The target is a Caulobacter type II toxin-antitoxin system RelE/ParE family toxin.

Target sequence: MPPAAVAPQARRELLAASTWISGDSPRAALRLMETFLAAADALGRNPHLGQEQPDIVRPPYRLLRLRGFPYVLAYDPSRNPPVIARVLHGARDLAEALKSL

Starting antibody Fv, with heavy (HC) and light (LC) chains each numbered sequentially: VH: QVQLQESGPGLVKPSETLSLTCAVSGYSISSGAAWGWIRQPPGKGLEWIGSIYQGGRTDYNPSLKSRVTISVDTSKNQFSLKLSSVTAADTAVYYCAGVRRSEDDFKNWGQGTLVTVSS VL: QSVLTQPPSVSAAPGQKVTISCSGSSSNANLGYFSWYQQLPGTAPKRLIYDEEPSSSGIPDRFSGSKSGTSATLGITGLQTGDEADYYCGTELSPKVYVFGGGTKLEIK

A model of the two together, with the target as the first chain:
Amino acid sequence: MPPAAVAPQARRELLAASTWISGDSPRAALRLMETFLAAADALGRNPHLGQEQPDIVRPPYRLLRLRGFPYVLAYDPSRNPPVIARVLHGARDLAEALKSL
Amino acid sequence: QVQLQESGPGLVKPSETLSLTCAVSGYSISSGAAWGWIRQPPGKGLEWIGSIYQGGRTDYNPSLKSRVTISVDTSKNQFSLKLSSVTAADTAVYYCAGVRRSEDDFKNWGQGTLVTVSS
Amino acid sequence: QSVLTQPPSVSAAPGQKVTISCSGSSSNANLGYFSWYQQLPGTAPKRLIYDEEPSSSGIPDRFSGSKSGTSATLGITGLQTGDEADYYCGTELSPKVYVFGGGTKLEIK
Repeated sequence: MPPAAVAPQARRELLAASTWISGDSPRAALRLMETFLAAADALGRNPHLGQEQPDIVRPPYRLLRLRGFPYVLAYDPSRNPPVIARVLHGARDLAEALKSL
Repeated sequence: QVQLQESGPGLVKPSETLSLTCAVSGYSISSGAAWGWIRQPPGKGLEWIGSIYQGGRTDYNPSLKSRVTISVDTSKNQFSLKLSSVTAADTAVYYCAGVRRSEDDFKNWGQGTLVTVSS
Repeated sequence: QSVLTQPPSVSAAPGQKVTISCSGSSSNANLGYFSWYQQLPGTAPKRLIYDEEPSSSGIPDRFSGSKSGTSATLGITGLQTGDEADYYCGTELSPKVYVFGGGTKLEIK
């Protein structure tokens, strides 16, 4: 199964997160990228791995937290392959940030 | 090795302002995500006071917000706490702590300093 | 008083295991994380667990964290007398307010 695709906005957000973390720890920024790529692969194999959270984001979108990092992926499991639409810091108001999906 | 050290007066009179400084060594304060203050009244639990983020934004415990100011001095690699209008209820051990950019909570802690509010 | 509920105390014998619970709710509870802090008598808190992972390579394997929904659990196996301490959970709430649980005193008997 191919990994989940990464939408342009999610790509920009991932790079911004990596750049931000790298100012503290380049090694942690590399670990973020490795964790993200593993998550994209996992979503390609299991599009329903994330959680439905209709109070936060409208269907069909699901949310998957990156383990060990304060970032959440919003993705569309109905696409083939699934599409990661956003990469957001979990401390943000996610419902507000995800209204545009 | 990252080290944090609180300093300031150990005794403060009621109605005055409690003022503490946290010196950070082994690590640039500008590299962190946030810097926070936590207190612990004698025999009681931990209470988050507030945090200051890279860029200057502050978040304060709503129960203390009207009395709290947290600030950073990057040239001295320090951050500070001011808590105004203190009472005996503000007697506590005060800890400073740091947050790394890859995480969301307090990884590095100071040793703590007791501040007593008494006349 | 605390948004996060912990038992006030737990006890066990050396060599045994315990779990310490942390129960709460937050607007981001299913997507958030919990941390665990150990406070030995007379010392500053030390973070043991961040987001179900050891905080550093120096944390013994016998300390573990897990999360289910809005609740978290600290597990300690192979209890030693030096583990006698207060244990706090912590999490960030929306709107970006950090909270600690009320603390659990672990007694080794």

All structures and binding effects here are computational predictions, not experimental measurements.

Q: Is HC S102N + LC G32S + LC Y50D predicted to weaken binding?

A: Yes, greatly. In the starting design, HC Ser102 (CDR-H3) rests against target Ile21 and Phe69, the LC Gly32 backbone (CDR-L1) hydrogen-bonds to target Arg65, and framework LC Tyr50 lies against target Gly68. The variant cannot be placed reliably, so its contacts are unknown.

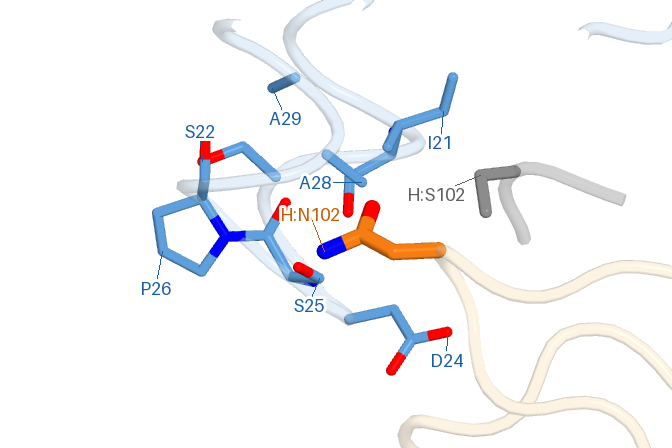
HC S102N overlaid on the earlier pose near target Ile21 and Asp24, with the old side chain gray, the new orange and the target blue. Here and below, any dashes link polar atoms that lie close in one sampled model; the discussion ignores those that don't recur across predictions.

Q: In predicted binding, is HC R100G an improvement or a regression?

A: A large regression. This CDR-H3 arginine forms a salt bridge with target Asp24, which glycine only grazes. Losing the charge, and perhaps loop rigidity, likely explains the cost.

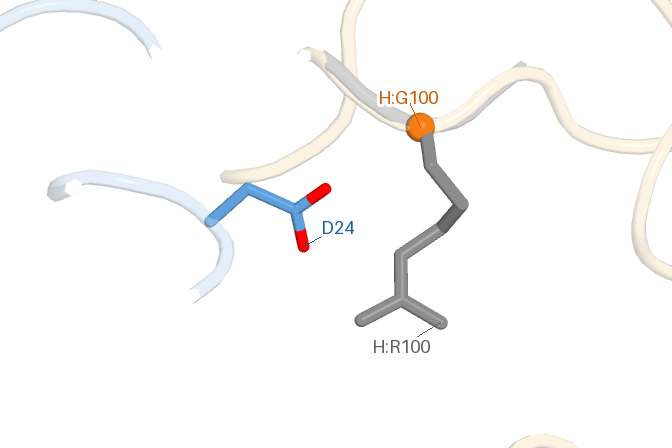
HC R100G beside target Asp24.

Q: Is HC A33I predicted to be favourable or unfavourable?

A: Strongly unfavourable. This CDR-H1 position goes from brushing target Trp20 to packing against it, and HC Arg57 gains a hydrogen bond to the target Ala91 backbone. However, HC Arg101 loses its backbone hydrogen bond to target Asp24, suggesting that the bulk displaces CDR-H3.

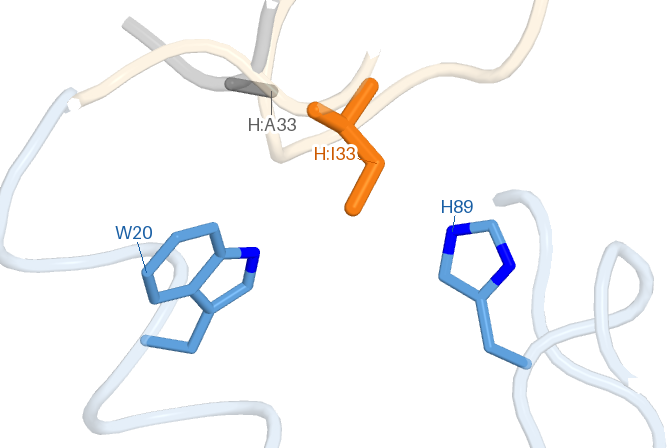
HC A33I with target Trp20 and His89.

Q: Is the target expected to be bound less tightly after HC D59Y + LC G32A + LC L93G?

A: No, about equally, and the incumbent stays. HC 59 (CDR-H2) and LC 93 (CDR-L3) make no lasting target contact before or after. LC Ala32 and LC Leu31 lose their backbone hydrogen bonds to target Arg65, while LC Leu31 gains contact with target Val72.

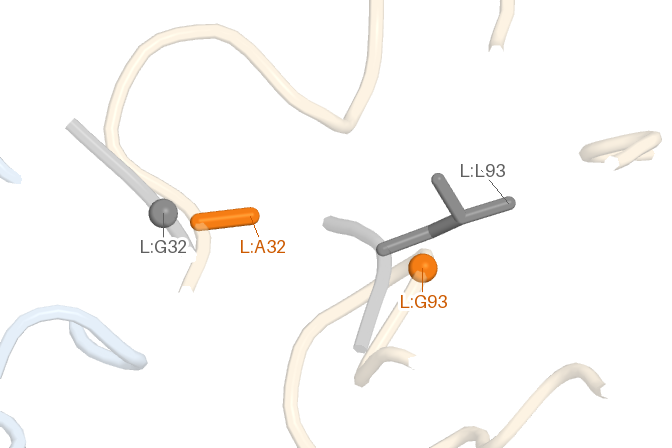
LC G32A + LC L93G, with no target residue close enough to draw.

Q: Does HC S31Y + HC D104I + LC G32F make a weaker binder in the model?

A: Yes, weaker. HC 31 (CDR-H1) still only skims target Gly23 and Asp24, and HC 104 (CDR-H3) still meets target Pro70. LC Phe32 loses glycine's hydrogen bond to target Arg65, so the added bulk appears to buy nothing.

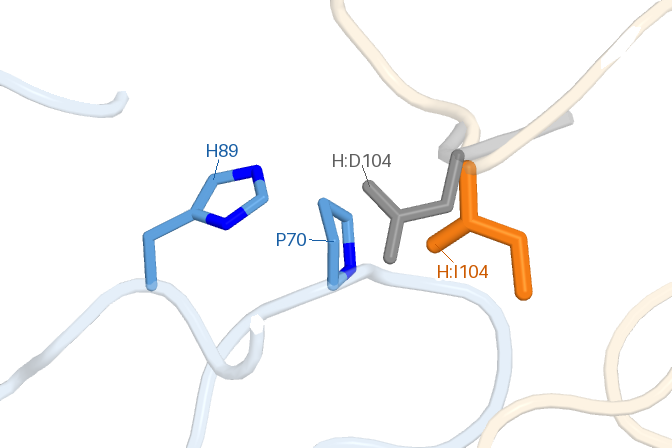
HC D104I near target Pro70 and His89.

Q: Is HC S31D + LC Y50S + LC K96T a predicted improvement or regression?

A: A large regression, with no trustworthy pose. LC Lys96 (CDR-L3) has no stable target contact to lose. HC Asp31 might repel target Asp24, and LC Ser50 removes the ring covering target Gly68, but neither effect is isolated.

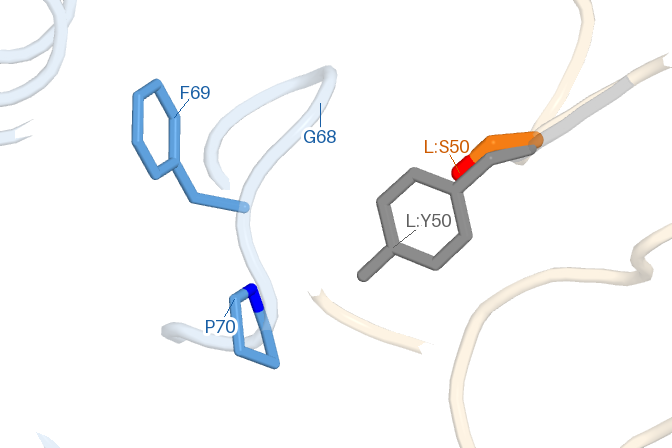
LC Y50S overlaid on the earlier pose near target Gly68, Phe69 and Pro70.

Q: Does HC R100T + HC E103P + LC N30D look favourable or unfavourable for computed binding?

A: Very unfavourable, and the pose is again uncertain. In the incumbent, HC Glu103 (CDR-H3) grazes target Pro70, and LC Asn30 (CDR-L1) grazes target Gln51 and Gln53. Removing HC Arg100 is already costly alone, and proline may also distort the loop.

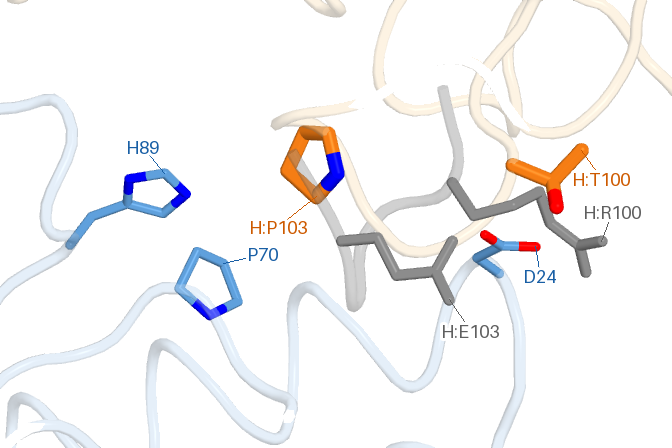
HC E103P + HC R100T overlaid on the earlier pose near target Asp24, Pro70 and His89.

Q: Will predicted binding be less tight after LC L93G alone?

A: No, tighter, and this variant becomes the incumbent. Neither residue steadily touches the target, but LC Tyr50 gains a hydrogen bond to target Arg65 as LC Gly32 loses one. The benefit is presumably indirect, perhaps from letting nearby loops settle. Its two companion edits in round 4 apparently masked it.

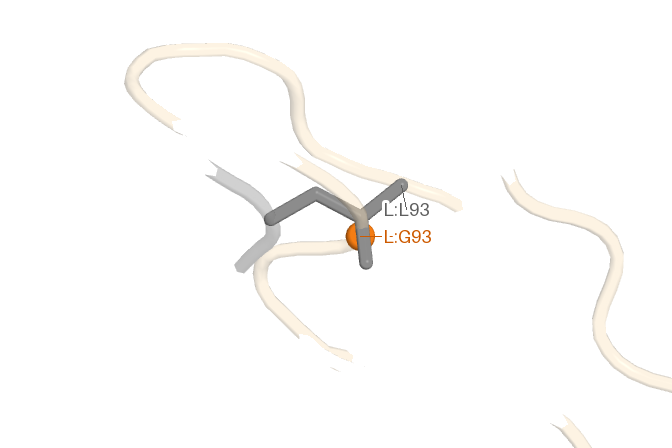
LC L93G, with the old binder overlaid on the new pose and no target residue close enough to draw.

Q: Is HC Y27R + LC L31E + LC Y33D expected to weaken binding?

A: Yes. Salt bridges replace the hydrogen bond and packing of HC Tyr27 (CDR-H1) with target Asp24, and the packing of LC Tyr33 (CDR-L1) with target Arg65. LC Glu31 loses leucine's contact with target Leu63, and both LC 31 and LC Tyr50 lose hydrogen bonds to target Arg65. Matching charges seems not to repay the lost fit.

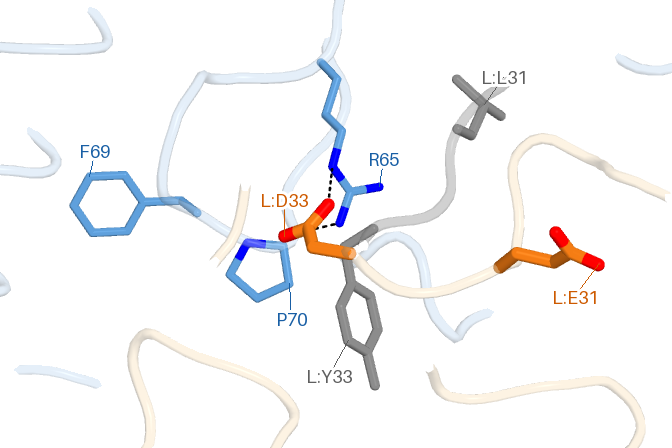
LC L31E + LC Y33D near target Arg65, Phe69 and Pro70, with the old binder overlaid on the new pose.

Q: Does the model make HC Y27V + HC D104W + LC Y50K an improvement or a regression?

A: Neither; it performs on par and is not kept. HC Val27 loses the hydrogen bond to target Asp24, but HC Ser31 gains one. HC Trp104 and LC Lys50 give up the incumbent's salt bridge and hydrogen bond to target Arg65, and LC Asp51 leaves target Gly68. LC Tyr33 may compensate by reaching target Pro70 and the target Tyr71 backbone.

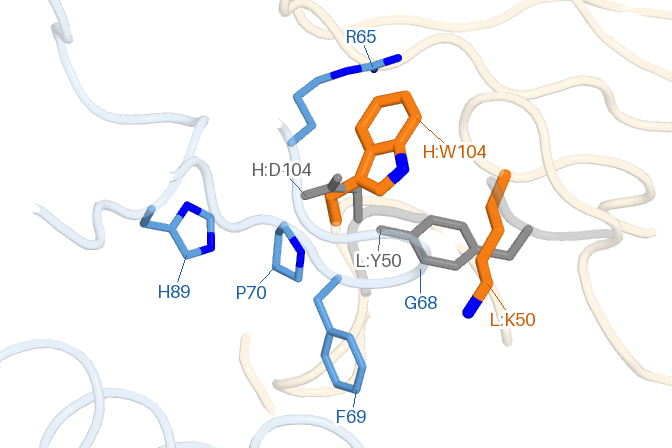
LC Y50K + HC D104W near target Arg65, Gly68 and Pro70.

Q: Is HC S31R + HC K107G + LC E53R favourable or unfavourable for modelled binding?

A: Favourable, and all three edits join the incumbent. Where serine only skims target Asp24, HC Arg31 forms a salt bridge and a hydrogen bond to its backbone. HC 107 (CDR-H3) has no steady target contact either way. LC 53 (CDR-L2) trades its salt bridge with target Arg67 for packing between like charges, and LC Leu31 gains contact with target Gln53. The new pairing with target Asp24 is a plausible cause, though it is not tested alone.

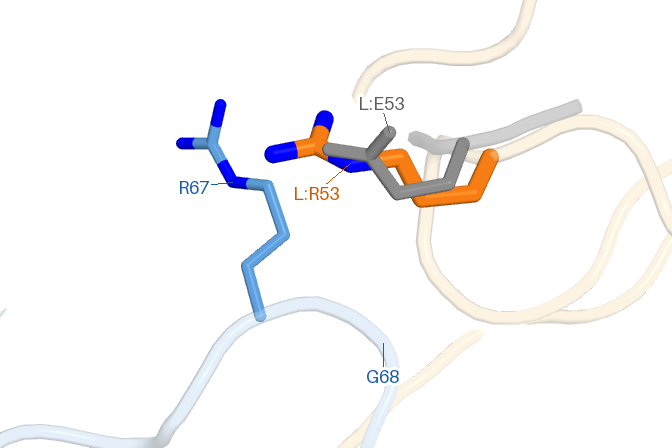
LC E53R beside target Arg67 and Gly68.

Q: Should we expect looser binding after LC N30D + LC G32N + LC D51L?

A: Yes, much looser. LC 30 shifts from target Gln51 to a hydrogen bond with target Gln53. LC Leu51 (CDR-L2) touches target Gly68 and Phe69, but lacks aspartate's salt bridge to target Arg65 and hydrogen bond to the target Gly68 backbone. LC 32, whose bond to target Arg65 has returned in the incumbent, loses it, as does LC Tyr50. Stripping that arginine of polar partners is probably costly.

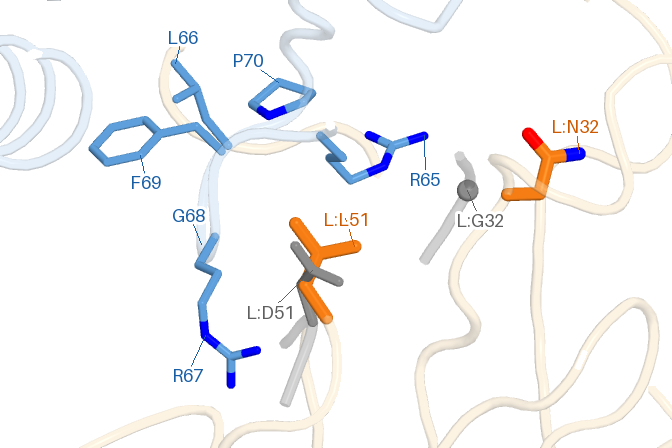
LC D51L + LC G32N near target Arg65, Gly68 and Phe69.

Q: Does HC R100K + HC S102I + LC G32P weaken predicted binding?

A: Yes, greatly. HC Lys100 only brushes target Asp24, as the arginine now does too. HC Ile102 keeps target Ile21 but loses target Phe69, and LC Pro32 drops the bond to target Arg65. HC Arg101 loses contact with target Ile21 and Gly23 and its backbone bond to target Asp24, suggesting that CDR-H3 is unseated.

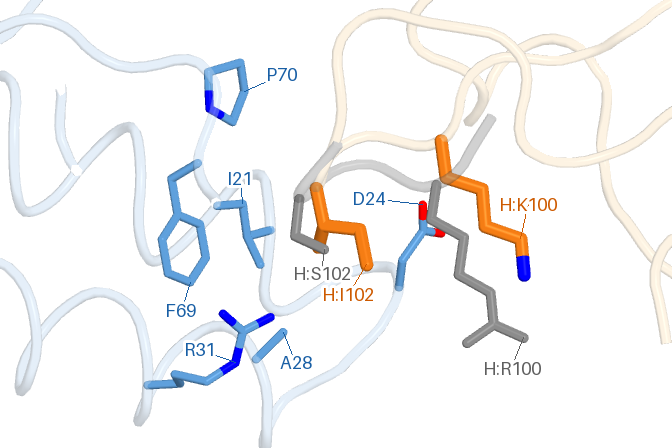
HC S102I + HC R100K near target Ile21, Asp24 and Phe69.

Q: Is HC S102M + LC Y50V + LC R53Y a computed improvement or regression?

A: A large regression, without a dependable pose. The replaced residues contact target Ile21, Phe69, Arg65, Gly68 and Arg67. Each larger residue tried at HC 102 accompanies a steep predicted loss, hinting at limited room, though other edits are always present.

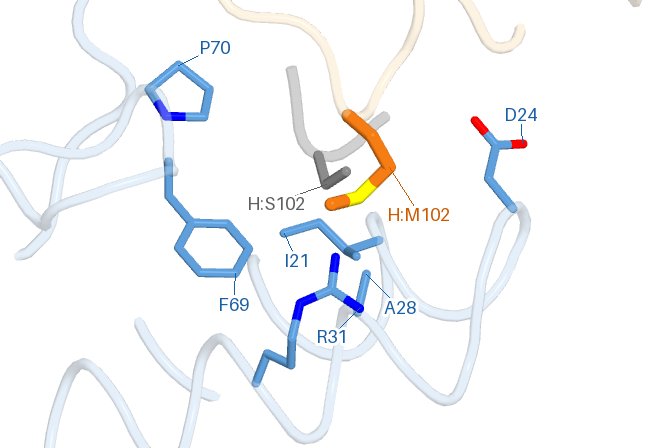
HC S102M near target Ile21 and Phe69.

Q: Is LC E92H expected to be favourable or unfavourable?

A: Unfavourable. This CDR-L3 glutamate grazes target Ala91, while histidine makes no lasting contact, and LC Glu52 stops packing against target Arg67. These small changes do not clearly explain the result.

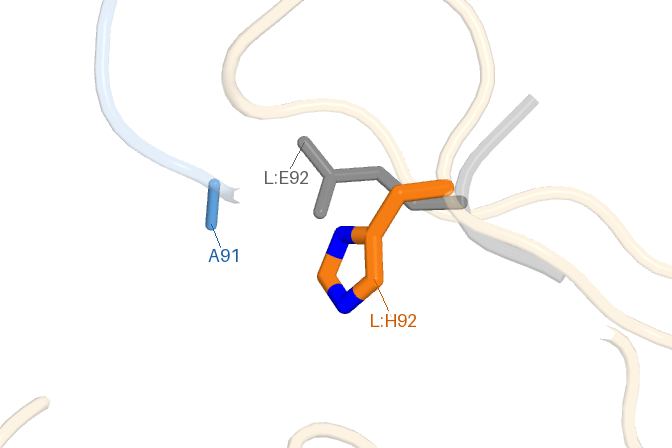
LC E92H near target Ala91.

Q: Will the target be held less tightly in the model after LC L31Y?

A: Yes, less tightly. Leucine fits against target Gln53 and Leu63 while its backbone bonds to target Arg65. Tyrosine exchanges these for target Ile56 and Leu94, and HC Arg101 loses its contact with target Gly23 and its backbone bond to target Asp24. The larger ring may shift the whole binder.

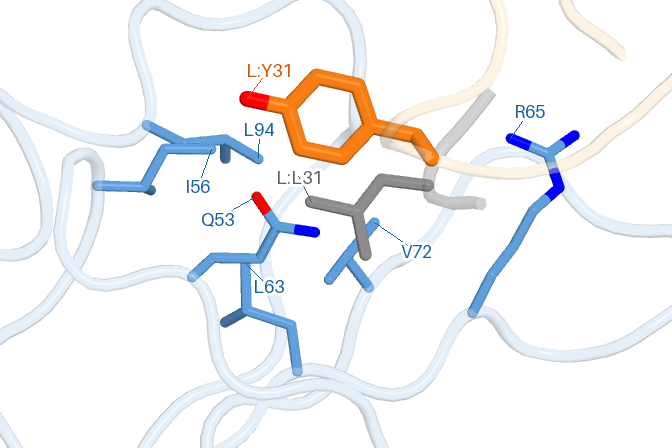
LC L31Y among target Gln53, Ile56, Leu63, Arg65 and Leu94.

The best design overall is that of round 11, carrying HC S31R + HC K107G + LC E53R + LC L93G. It has a confidently modelled interface and is predicted to bind far better than the start.

Final sequence: VH: QVQLQESGPGLVKPSETLSLTCAVSGYSISRGAAWGWIRQPPGKGLEWIGSIYQGGRTDYNPSLKSRVTISVDTSKNQFSLKLSSVTAADTAVYYCAGVRRSEDDFGNWGQGTLVTVSS VL: QSVLTQPPSVSAAPGQKVTISCSGSSSNANLGYFSWYQQLPGTAPKRLIYDERPSSSGIPDRFSGSKSGTSATLGITGLQTGDEADYYCGTEGSPKVYVFGGGTKLEIK

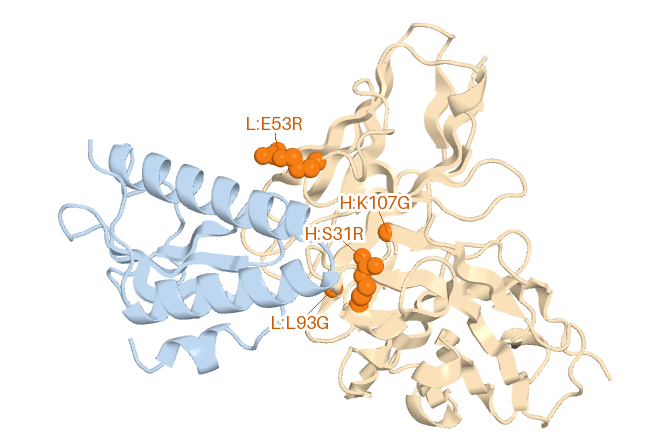
The final complex, with the target pale blue, the binder pale orange and the changed side chains as orange spheres.

The predictions favour a binder that holds two sites. On the target helix from Trp20 to Asp24, they favour HC Arg101 lying along the surface, with HC Tyr27 and HC Arg31 offering hydrogen bonds and positive charge to target Asp24. They also favour keeping HC Arg100 and small residues at HC 33 and, less certainly, HC 102.

Around target Arg65, they favour acids at LC 51 and HC 104, tyrosines at LC 33 and LC 50, and backbone hydrogen bonds from LC Leu31 and LC Gly32, although round 10 shows that this network can be partly rearranged. LC Glu52 pairs with target Arg67, and glycine is preferred at LC 93, away from direct contact.

The predictions argue against adding bulk that dislodges HC Arg101, removing polar partners of target Arg65 without compensation, and sacrificing close packing merely to match charges.